# An antibody Fv against a maize M1 aminopeptidase domain

The surface covered by this Fv was largely helical, mixing charged side chains with aliphatic and aromatic patches and taking in some adjoining loop residues. It belongs to the peptidase M1 membrane alanine aminopeptidase domain-containing protein of Zea mays. All structures and binding effects described here were computed, not measured.

Target sequence: MYIVYLYIDILVSYCCHLIQGFTTYAERRIVEVVQGEERATLNMGIGWRGLNRMMERFKDNMEFTKLKPKMAGIDPDDVYSEVPYEKGFQFLWRIEREIGRPAFDEFLKKYIATFKFQSIDTETFLEFLKTNVPGIENKIDLHLWVEGTGIPPDAMEPDSATYKKI

Starting Fv: VH: QVQLVQSGAEVKKPGSSVKVSCKASGGTSKLGEIHWVRQAPGQGLEWMGEIIPKPGVPDYNQRFKGRVTITADESTSTAYMELSSLRSEDTAVYYCARYRNIRGSRFIKIWGQGTLVTVSS VL: DIVMTQTPLSLSVTPGQPASISCRSSQSVLYYAFRNRLHWYLQKPGQSPQLLIYEAYKRASGVPDRFSGSGSGTDFTLKISRVEAEDVGVYYCMQNIDVPVTFGQGTKLEIK

Predicted starting complex, target first:
Amino acid sequence: MYIVYLYIDILVSYCCHLIQGFTTYAERRIVEVVQGEERATLNMGIGWRGLNRMMERFKDNMEFTKLKPKMAGIDPDDVYSEVPYEKGFQFLWRIEREIGRPAFDEFLKKYIATFKFQSIDTETFLEFLKTNVPGIENKIDLHLWVEGTGIPPDAMEPDSATYKKI
Amino acid sequence: QVQLVQSGAEVKKPGSSVKVSCKASGGTSKLGEIHWVRQAPGQGLEWMGEIIPKPGVPDYNQRFKGRVTITADESTSTAYMELSSLRSEDTAVYYCARYRNIRGSRFIKIWGQGTLVTVSS
Amino acid sequence: DIVMTQTPLSLSVTPGQPASISCRSSQSVLYYAFRNRLHWYLQKPGQSPQLLIYEAYKRASGVPDRFSGSGSGTDFTLKISRVEAEDVGVYYCMQNIDVPVTFGQGTKLEIK
């Protein structure tokens, strides 16, 4: 029950520079608690398909596949892309897979407590991550995830028998 | 408020092509993500495809792949849909429509007035 | 392709009475935790479609509160609490969770 409150706090806190990835991650954690693991995995599978579709669409314009694309004079809210949502989710899930869910939940509690109701940038998040998860930069290529194009090789396809039937 | 203004009605012969334009005007005049939907007389709505103007990458309904080309010109805030190898069953009103994205909520908000294309011999 | 099935296909209603339109998808259109990529449009005679409801229940700006949407996953309902003459037209549900985007067949609403 209190884990649902943590993820609700993430959704309302305004503290995320990768807000779309955090939103996606938090909503899927809530789905898992409220509607079960199978439903959450189905949502992840739909997201994975969407991410791969956008990667194919942008194959000749790979700048648009970065978590933080440089689009001078373009309001990101005027152009929809699944990349910030789903690649952002995959980044957070990659961190969770590395350190385990209990440790990742504790990291998120510290993150929210430190930055709630603040707007922070990617650099501030990465420094907070490295400070609070020492050595993570030796396990995950953080630059590749944030500044790189495409889907990093350590991303993971969600495994769902229900998703495969859709 | 942004408005989508489409080119005028056209009469075409079977086997020819048609190119319909869709210009964003008013408000910011930014084109945005444009979708194309057609409606045959007395029938329902059929999605043809879409384009994200930057970088100008279309996505098509497989039913029309090979016959439809969707393009956009950001400098004139105009999108285009071209349908080739026209048949009588392509007689329809062709709509352009602009998507809106609000924090992951995606939906068509603004529709053009429609362009009647009549295919007859 | 996701098939969207509307019932009824035609509806004749006395002014002031309620109306209800069903839409069923062949696959779930639920995205995220609580977001259904299911939207409702009205096409009045001689006009372009106009948005009524997005994400199953959210009323678009300027849409009267007599219009409401409900449902989740595969089964959705549009309700009009009191039908008015201006509500005449064809109602469509639309899904955009997957490509191609698909619409229901339409429900024609007429005044008795």
């Amino acid at each position: 029950m209190y884990i649902v409150y943590l993820y609700i706090d993430i959704l309302v806190s305004y503290c995320c520079h990768l807000i779309q990835g955090f939103t996606t991650y938090a909503e899927r954690r809530i789905v898992e608690v409220v509607q079960g693991e199978e439903r959450a995995t189905l949502n992840m599978g739909i997201g994975w398909r969407g991410l791969n579709r956008m990667m194919e669409r942008f194959k000749d314009n790979m700048e648009f596949t970065k978590l933080k694309p440089k689009m001078a004079g373009i309001d990101p809210d005027d152009v929809y892309s699944e990349v910030p949502y789903e690649k952002g989710f995959q980044f957070l899930w990659r961190i969770e897979r590395e350190i385990g869910r209990p440790a990742f939940d504790e990291f998120l509690k510290k993150y929210i407590a430190t930055f709630k109701f603040q707007s922070i940038d990617t650099e501030t998040f990465l420094e907070f991550l490295k400070t609070n998860v020492p050595g993570i930069e030796n396990k995950i290529d953080l630059h590749l995830w944030v500044e790189g194009t495409g889907i990093p090789p350590d991303a993971m396809e969600p495994d769902s028998a229900t998703y495969k039937k859709i | 408020q942004v408005q989508l203004v489409q080119s005028g009605a056209e009469v075409k012969k079977p086997g020819s092509s048609v190119k319909v334009s869709c210009k964003a005007s008013g408000g910011t005049s930014k084109l945005g993500e444009i979708h194309w939907v057609r409606q045959a007389p007395g029938q329902g709505l059929e999605w043809m495809g879409e384009i994200i103007p930057k970088p100008g990458v279309p996505d098509y309904n497989q039913r029309f792949k090979g016959r439809v080309t969707i393009t956009a010109d950001e400098s004139t805030s105009t999108a285009y849909m071209e349908l080739s190898s026209l048949r009588s069953e392509d007689t329809a009103v062709y709509y352009c429509a602009r998507y809106r994205n609000i924090r992951g909520s995606r939906f068509i908000k603004i529709w053009g007035q429609g362009t009647l294309v009549t295919v007859s011999s | 392709d996701i098939v969207m099935t509307q019932t009824p296909l035609s509806l004749s209603v006395t002014p002031g009475q309620p109306a209800s339109i069903s839409c069923r998808s062949s696959q779930s259109v639920l995205y995220y935790a609580f977001r259904n990529r299911l939207h409702w449009y009205l096409q009045k005679p001689g006009q372009s479609p106009q948005l009524l409801i997005y994400e199953a229940y959210k009323r678009a700006s300027g849409v009267p509160d007599r219009f409401s949407g409900s449902g989740s996953g595969t089964d959705f309902t549009l309700k009009i609490s009191r039908v008015e003459a201006e509500d005449v037209g064809v109602y469509y549900c639309m899904q955009n969770i997957d490509v191609p985007v698909t619409f229901g067949q339409g429900t024609k609403l007429e005044i008795k």

Binder residues are marked HC (heavy chain) or LC (light chain), and unmarked residues are the target's. Numbering is sequential along each chain. Each step mutated the parent sequence, meaning the best design up to that point.

## CDR-L1 and the heavy-chain loops

Step 1 combined LC p.Ser28Lys and LC p.Ala33Ile, and predicted affinity fell. LC Ser28 had grazed Arg39, and LC Ala33 had lain lightly against Glu27, Val31 and Gln35. The variant could not be placed reliably, so no new contacts explained the loss.

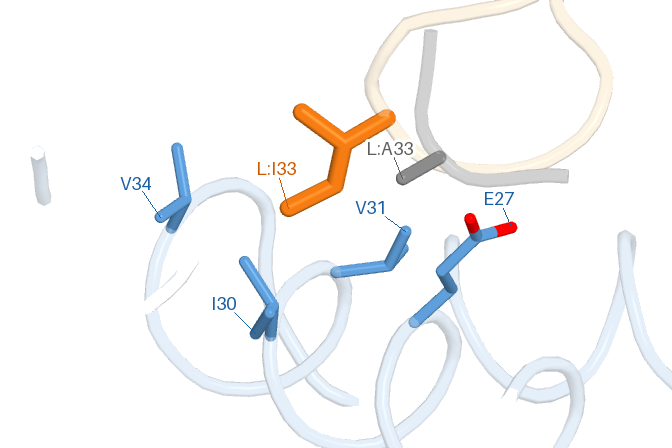
LC p.Ala33Ile, with the old side chain gray, the new one orange, and target Glu27, Ile30, Val31 and Val34 blue. Dashes in these pictures mark polar contacts in a single prediction; the text goes by what most predictions agree on, which may be fewer bonds.

Once HC p.Arg103Tyr and HC p.Arg106Gly were introduced in step 2, computed affinity was lower. HC Arg103 had brushed Tyr85, while HC Arg106 had rested on Tyr80. No dependable complex emerged, but glycine has no side chain to replace that packing and may have loosened the loop.

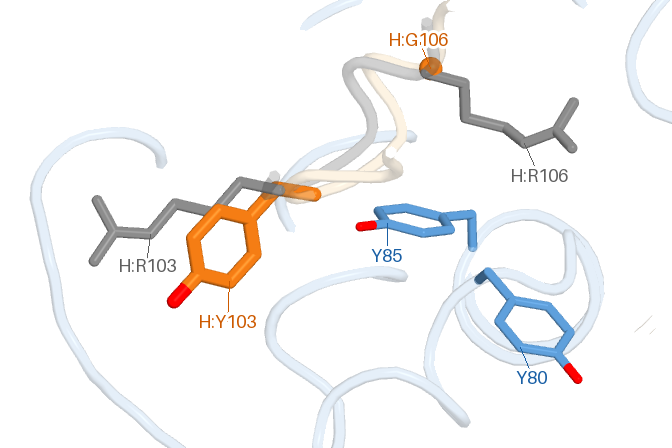
HC p.Arg103Tyr and HC p.Arg106Gly with target Tyr80 and Tyr85.

With HC p.Phe107Trp and LC p.Ala33Leu, the step 3 binder was predicted to grip worse. HC Phe107 had made no lasting contact, and LC Ala33 only glancing ones. The new binding mode was uncertain, and neither enlargement could be blamed alone.

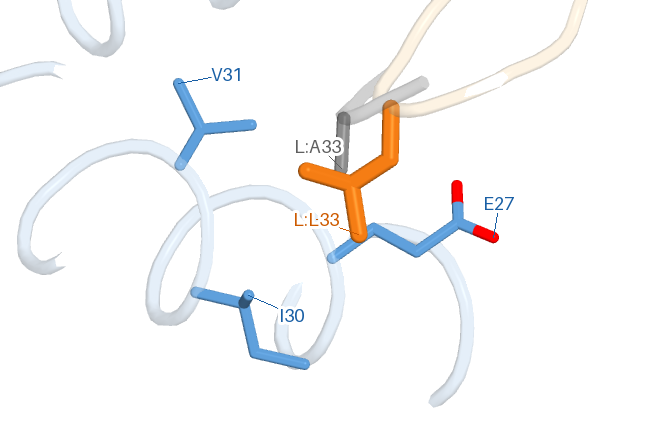
LC p.Ala33Leu with target Glu27, Ile30 and Val31.

The step 4 variant, carrying HC p.Lys30His, HC p.Lys54Tyr and LC p.Asp98Gln, seemed in the model to bind less strongly. HC Lys30 had skimmed Gly73, HC Lys54 had leaned on Ile74, and LC Asp98 had formed salt bridges with Arg49 and Arg53. Neutral glutamine cannot keep those bridges, a plausible cost, though there was no trustworthy structure to inspect. The starting Fv remained the parent sequence.

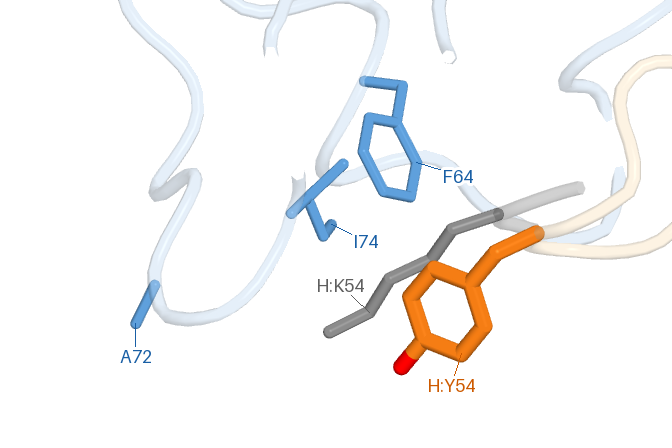
HC p.Lys54Tyr with target Phe64, Ala72 and Ile74.

## Around Glu27 and Tyr80

Step 5 paired HC p.Glu33Tyr with LC p.Tyr32Met, which probably improved binding according to the prediction, and both were carried forward. HC Glu33 had hardly reached Asp78 and Tyr80, whereas the tyrosine packed against Tyr80. LC Met32 gave up a hydrogen bond to Thr24 but kept the packing on Thr24 and Glu27 and the backbone bond to Asn43, and it also reached Arg28. Elsewhere, HC Arg106 gained a salt bridge to Glu82, and HC Lys54 left Ile74. Removing an acid near Asp78 or fitting a flexible side chain against the helix could each have helped.

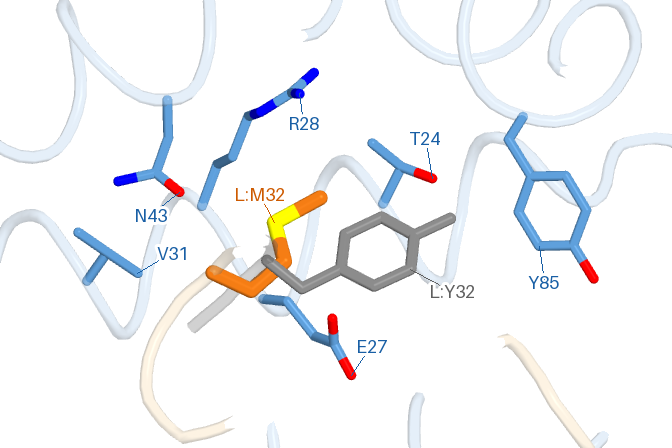
LC p.Tyr32Met with target Thr24, Glu27, Arg28 and Asn43.

In step 6, the variant with HC p.Tyr33Ile, HC p.Asp59Thr and LC p.Ile97Met was modelled to bind about as tightly as the parent sequence and was not kept. HC Ile33 still met Tyr80, HC Thr59 traded the Arg57 salt bridge for a hydrogen bond, and LC Met97 sat more firmly on Ile46. LC Asp98 and LC Val99 lost hold of Arg53, so gains and losses may have cancelled.

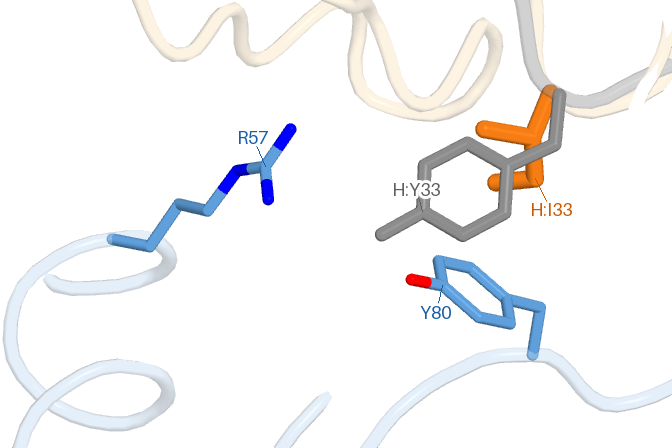
HC p.Tyr33Ile with target Arg57 and Tyr80.

For HC p.Arg106Tyr with the reversion LC p.Met32Tyr, in step 7, expected affinity dropped. The pair removed the charge bridging to Glu82 and the methionine lying along Thr24, Glu27 and Arg28. Either could have mattered, and the variant found no convincing orientation.

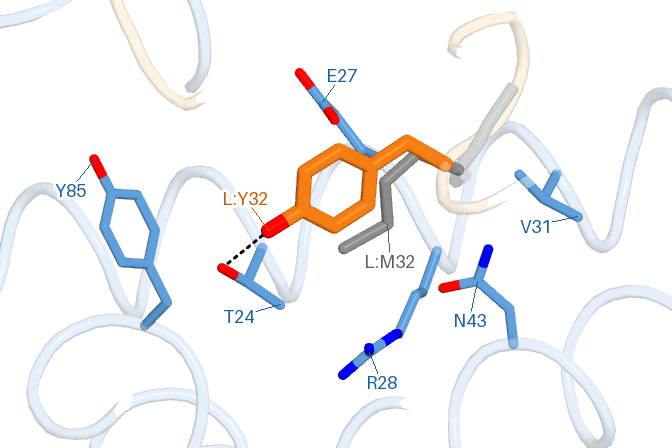
LC p.Met32Tyr with target Thr24, Glu27, Arg28 and Asn43.

After step 8 brought in HC p.Tyr33Phe and HC p.Asp59Glu, predicted affinity was essentially unchanged, and the parent sequence stood. HC Phe33 stayed on Tyr80, HC Glu59 kept the Arg57 salt bridge without the packing, and HC Lys54 picked up Phe64. The tyrosine hydroxyl thus looked dispensable in this background.

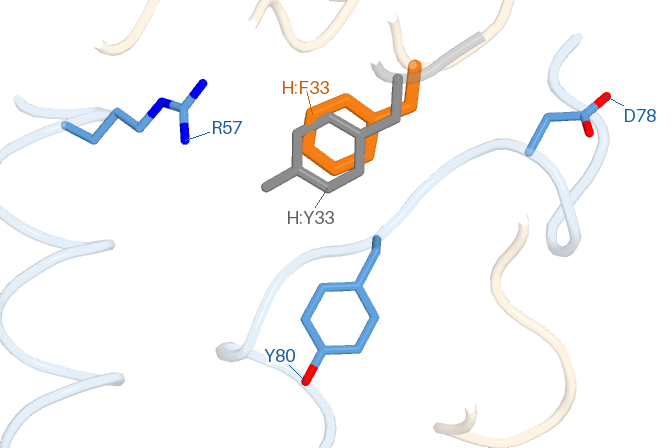
HC p.Tyr33Phe with target Arg57, Asp78 and Tyr80.

With HC p.Asn101Ser and HC p.Arg103Tyr in step 9, the computed grip weakened. HC Asn101 had just reached Asp77, and HC Arg103 had lain against Tyr14. The new geometry was unresolved. Tyrosine at HC 103 had also featured in step 2, which cast suspicion on it without isolating it.

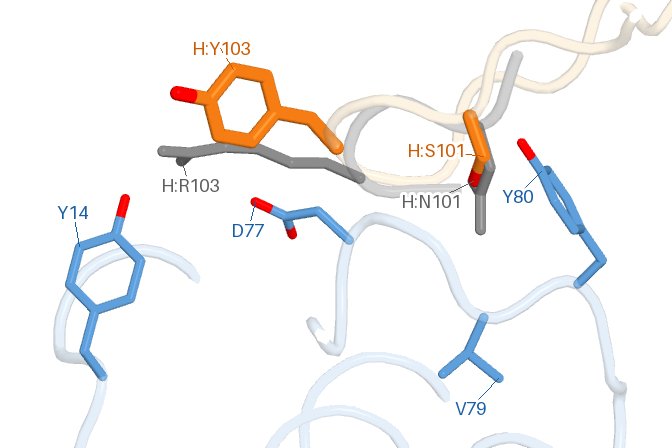
HC p.Asn101Ser and HC p.Arg103Tyr with target Tyr14, Asp77, Val79 and Tyr80.

Step 10 made HC p.Arg106Leu, LC p.Met32Ser and LC p.Asp98Leu, and modelled binding appeared weaker. The leucines could not preserve the respective salt bridges to Glu82 and Arg53, and serine was probably too short to cover the helix as methionine had. No reliable pose was available to check this.

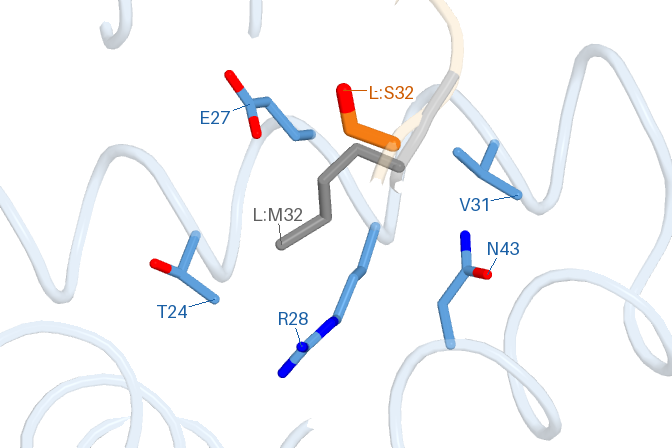
LC p.Met32Ser with target Thr24, Glu27, Arg28 and Asn43.

## The Arg53 helix, the Val31 patch and the Asp75 loop

In step 11, HC p.Val57Ala and LC p.Val99Tyr were predicted to improve binding, and both entered the parent sequence. HC Ala57 retained the backbone hydrogen bond to Arg57 and the packing against Arg57 and Phe58, suggesting that valine's bulk was unnecessary. LC Tyr99 stayed on Arg53, whose salt bridge passed from LC Asp98 to HC Asp59. An aromatic ring suits arginine's flat guanidinium group, but such similar contacts did not clearly explain the gain.

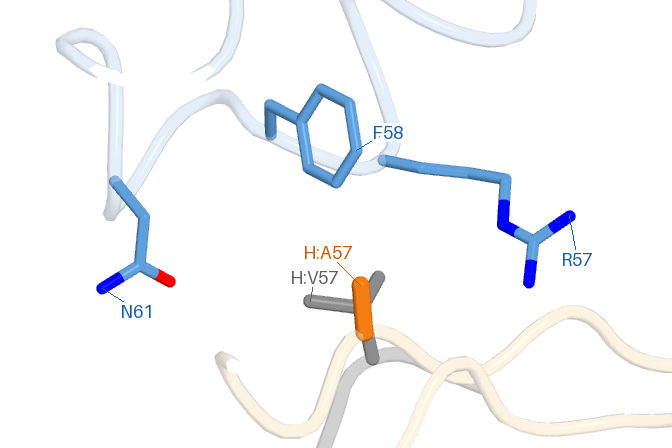
HC p.Val57Ala with target Arg57, Phe58 and Asn61.

The step 12 variant, with HC p.Lys30Arg, LC p.Ala33Leu and LC p.Asp98Glu, was computed to bind more tightly and became the parent sequence. HC Arg30 formed a salt bridge with Asp75, where lysine had lacked a steady partner. LC Leu33 kept the backbone bond to Gln35 and spread over Ile30, Val31, Val34 and Gln35. LC Glu98 preserved the Arg49 bridge, and HC Asp59 added packing on Arg53. Leucine suited this mostly aliphatic patch, so the loss in step 3 may have reflected the accompanying tryptophan or the earlier background.

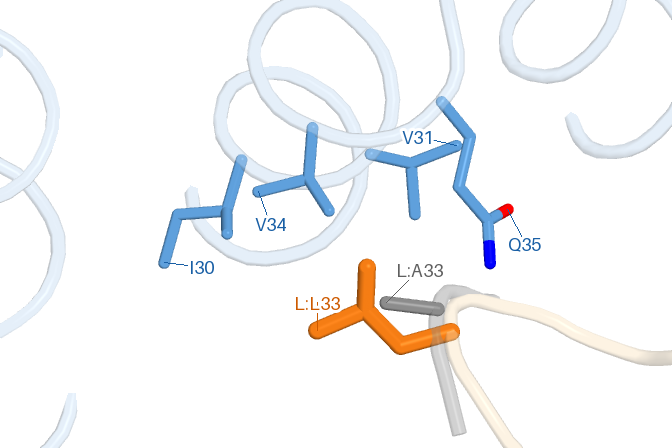
LC p.Ala33Leu with target Ile30, Val31, Val34 and Gln35.

For step 13, comprising HC p.Leu31Lys, HC p.Pro55Val, HC p.Gly104Tyr and HC p.Ser105Asp, predicted affinity rose, and all were retained. From previously unengaged positions, HC Lys31 bridged to Asp75 and HC Tyr104 hydrogen-bonded to Glu27, while HC Asp105 remained without a stable partner. HC Val55 added Val79 to proline's contacts with Phe58, Asn61 and Phe64.

Around them, HC Lys54 settled on Asp78 and Val79, and HC Arg103 bonded to Thr24. HC Arg30 lost its Asp75 bridge, and HC Tyr33 and HC Arg106 stopped packing against Tyr80. The Asp75 bridge had simply changed hands, so the gain more likely came from the new packing and hydrogen bonds.

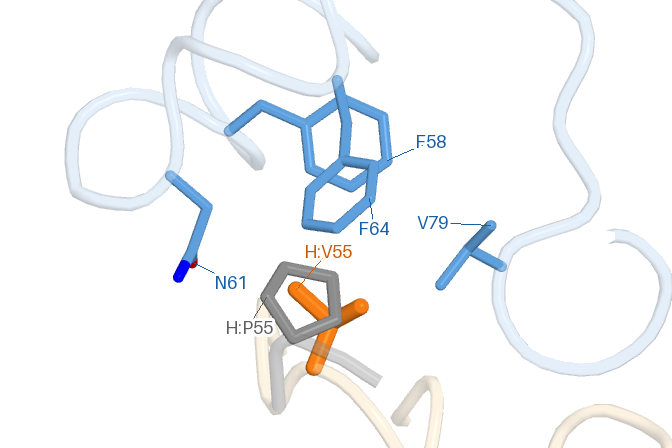
HC p.Pro55Val with target Phe58, Asn61, Phe64 and Val79.

## Around Phe58, Arg28 and Asp77

Once step 14 installed HC p.Ile52Trp, HC p.Asp59Glu, LC p.Met32Gln and LC p.Tyr99Glu, expected affinity was far lower. HC Ile52 had contacted Phe58, HC Asp59 had bridged Arg53 and Arg57, LC Met32 had covered Glu27, Arg28 and Val31, and LC Tyr99 had lain on Arg53. No credible complex resulted. Glutamate at HC 59 had been tolerated in step 8, so crowding by tryptophan or the more polar LC side chains seemed likelier causes.

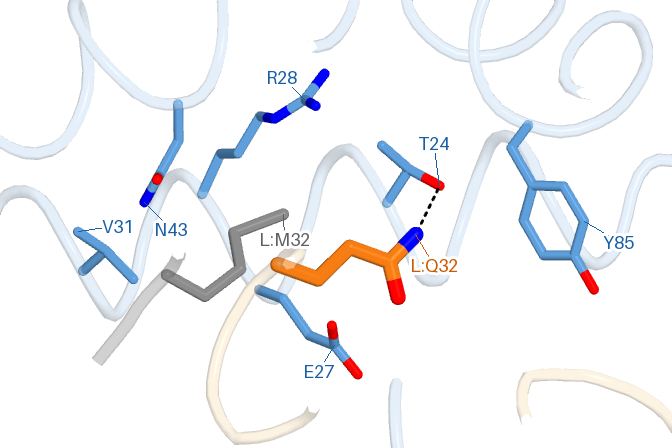
LC p.Met32Gln with target Glu27, Arg28, Val31 and Asn43.

With HC p.Arg100Gly and LC p.Tyr31Val, the step 15 binder was predicted to hold the target less well and was set aside. HC Gly100 lost the Asp77 salt bridge. LC Val31 merely grazed Asn43, whereas tyrosine had hydrogen-bonded to Arg28 and Glu86 and rested on Ile46. HC Arg103 left Thr24 and took up Asp77, apparently too little compensation, and HC Asp59 lost its packing on Arg53.

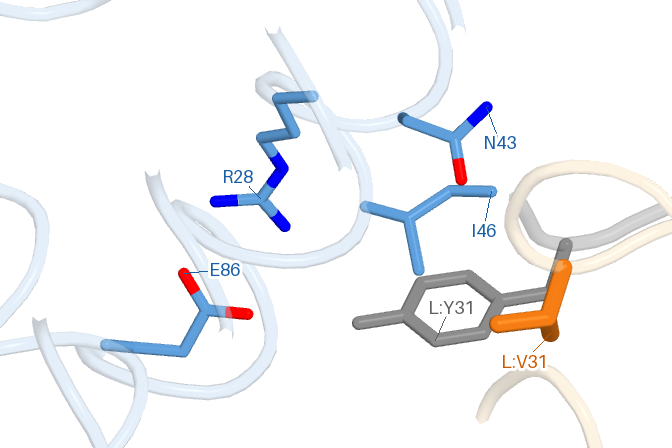
LC p.Tyr31Val with target Arg28, Asn43, Ile46 and Glu86.

## The whole interface

The best design came from step 13 and was predicted to bind far better than the starting Fv, with a confidently modelled interface.

Final Fv: VH: QVQLVQSGAEVKKPGSSVKVSCKASGGTSRKGYIHWVRQAPGQGLEWMGEIIPKVGAPDYNQRFKGRVTITADESTSTAYMELSSLRSEDTAVYYCARYRNIRYDRFIKIWGQGTLVTVSS VL: DIVMTQTPLSLSVTPGQPASISCRSSQSVLYMLFRNRLHWYLQKPGQSPQLLIYEAYKRASGVPDRFSGSGSGTDFTLKISRVEAEDVGVYYCMQNIEYPVTFGQGTKLEIK

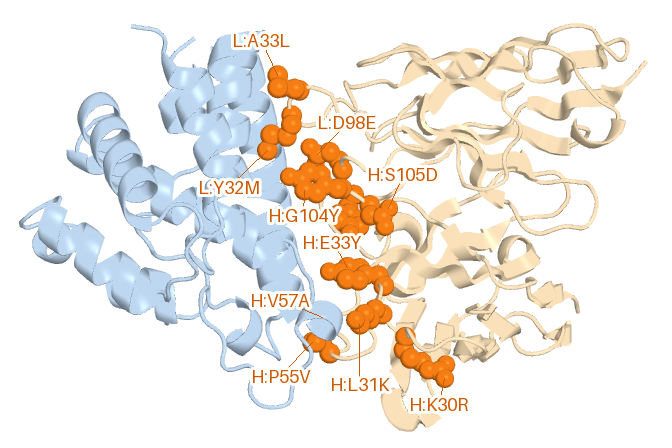
The final complex, with the target pale blue, the binder pale orange and side chains that differ from the start as orange spheres.

Because mutations always came in groups, preferences at single positions remain inferences. The predictions favored acids at HC 50, HC 59 and LC 98, facing the ridge of Arg49, Arg53 and Arg57. They favored bases opposite the target's acids: HC Lys31 at Asp75, HC Arg100 at Asp77, and HC Arg103 at Glu82 and Glu86, despite nearby Arg28.

For packing, they favored LC Met32 and LC Leu33 along the Val31 helix, LC Ile97 on Ile46, and modest aliphatic side chains at HC 52, HC 55 and HC 57 around Phe58. Tyrosines supplied hydrogen bonds at LC 31, HC 33 and HC 104, and covered Arg53 at LC 99.

The changes to avoid, judging by the variants predicted to bind worse, were neutralizing LC 98, replacing the CDR-H3 arginines, shortening LC Tyr31, exchanging LC Met32 for a more polar residue, and placing tryptophan at HC 52 or HC 107.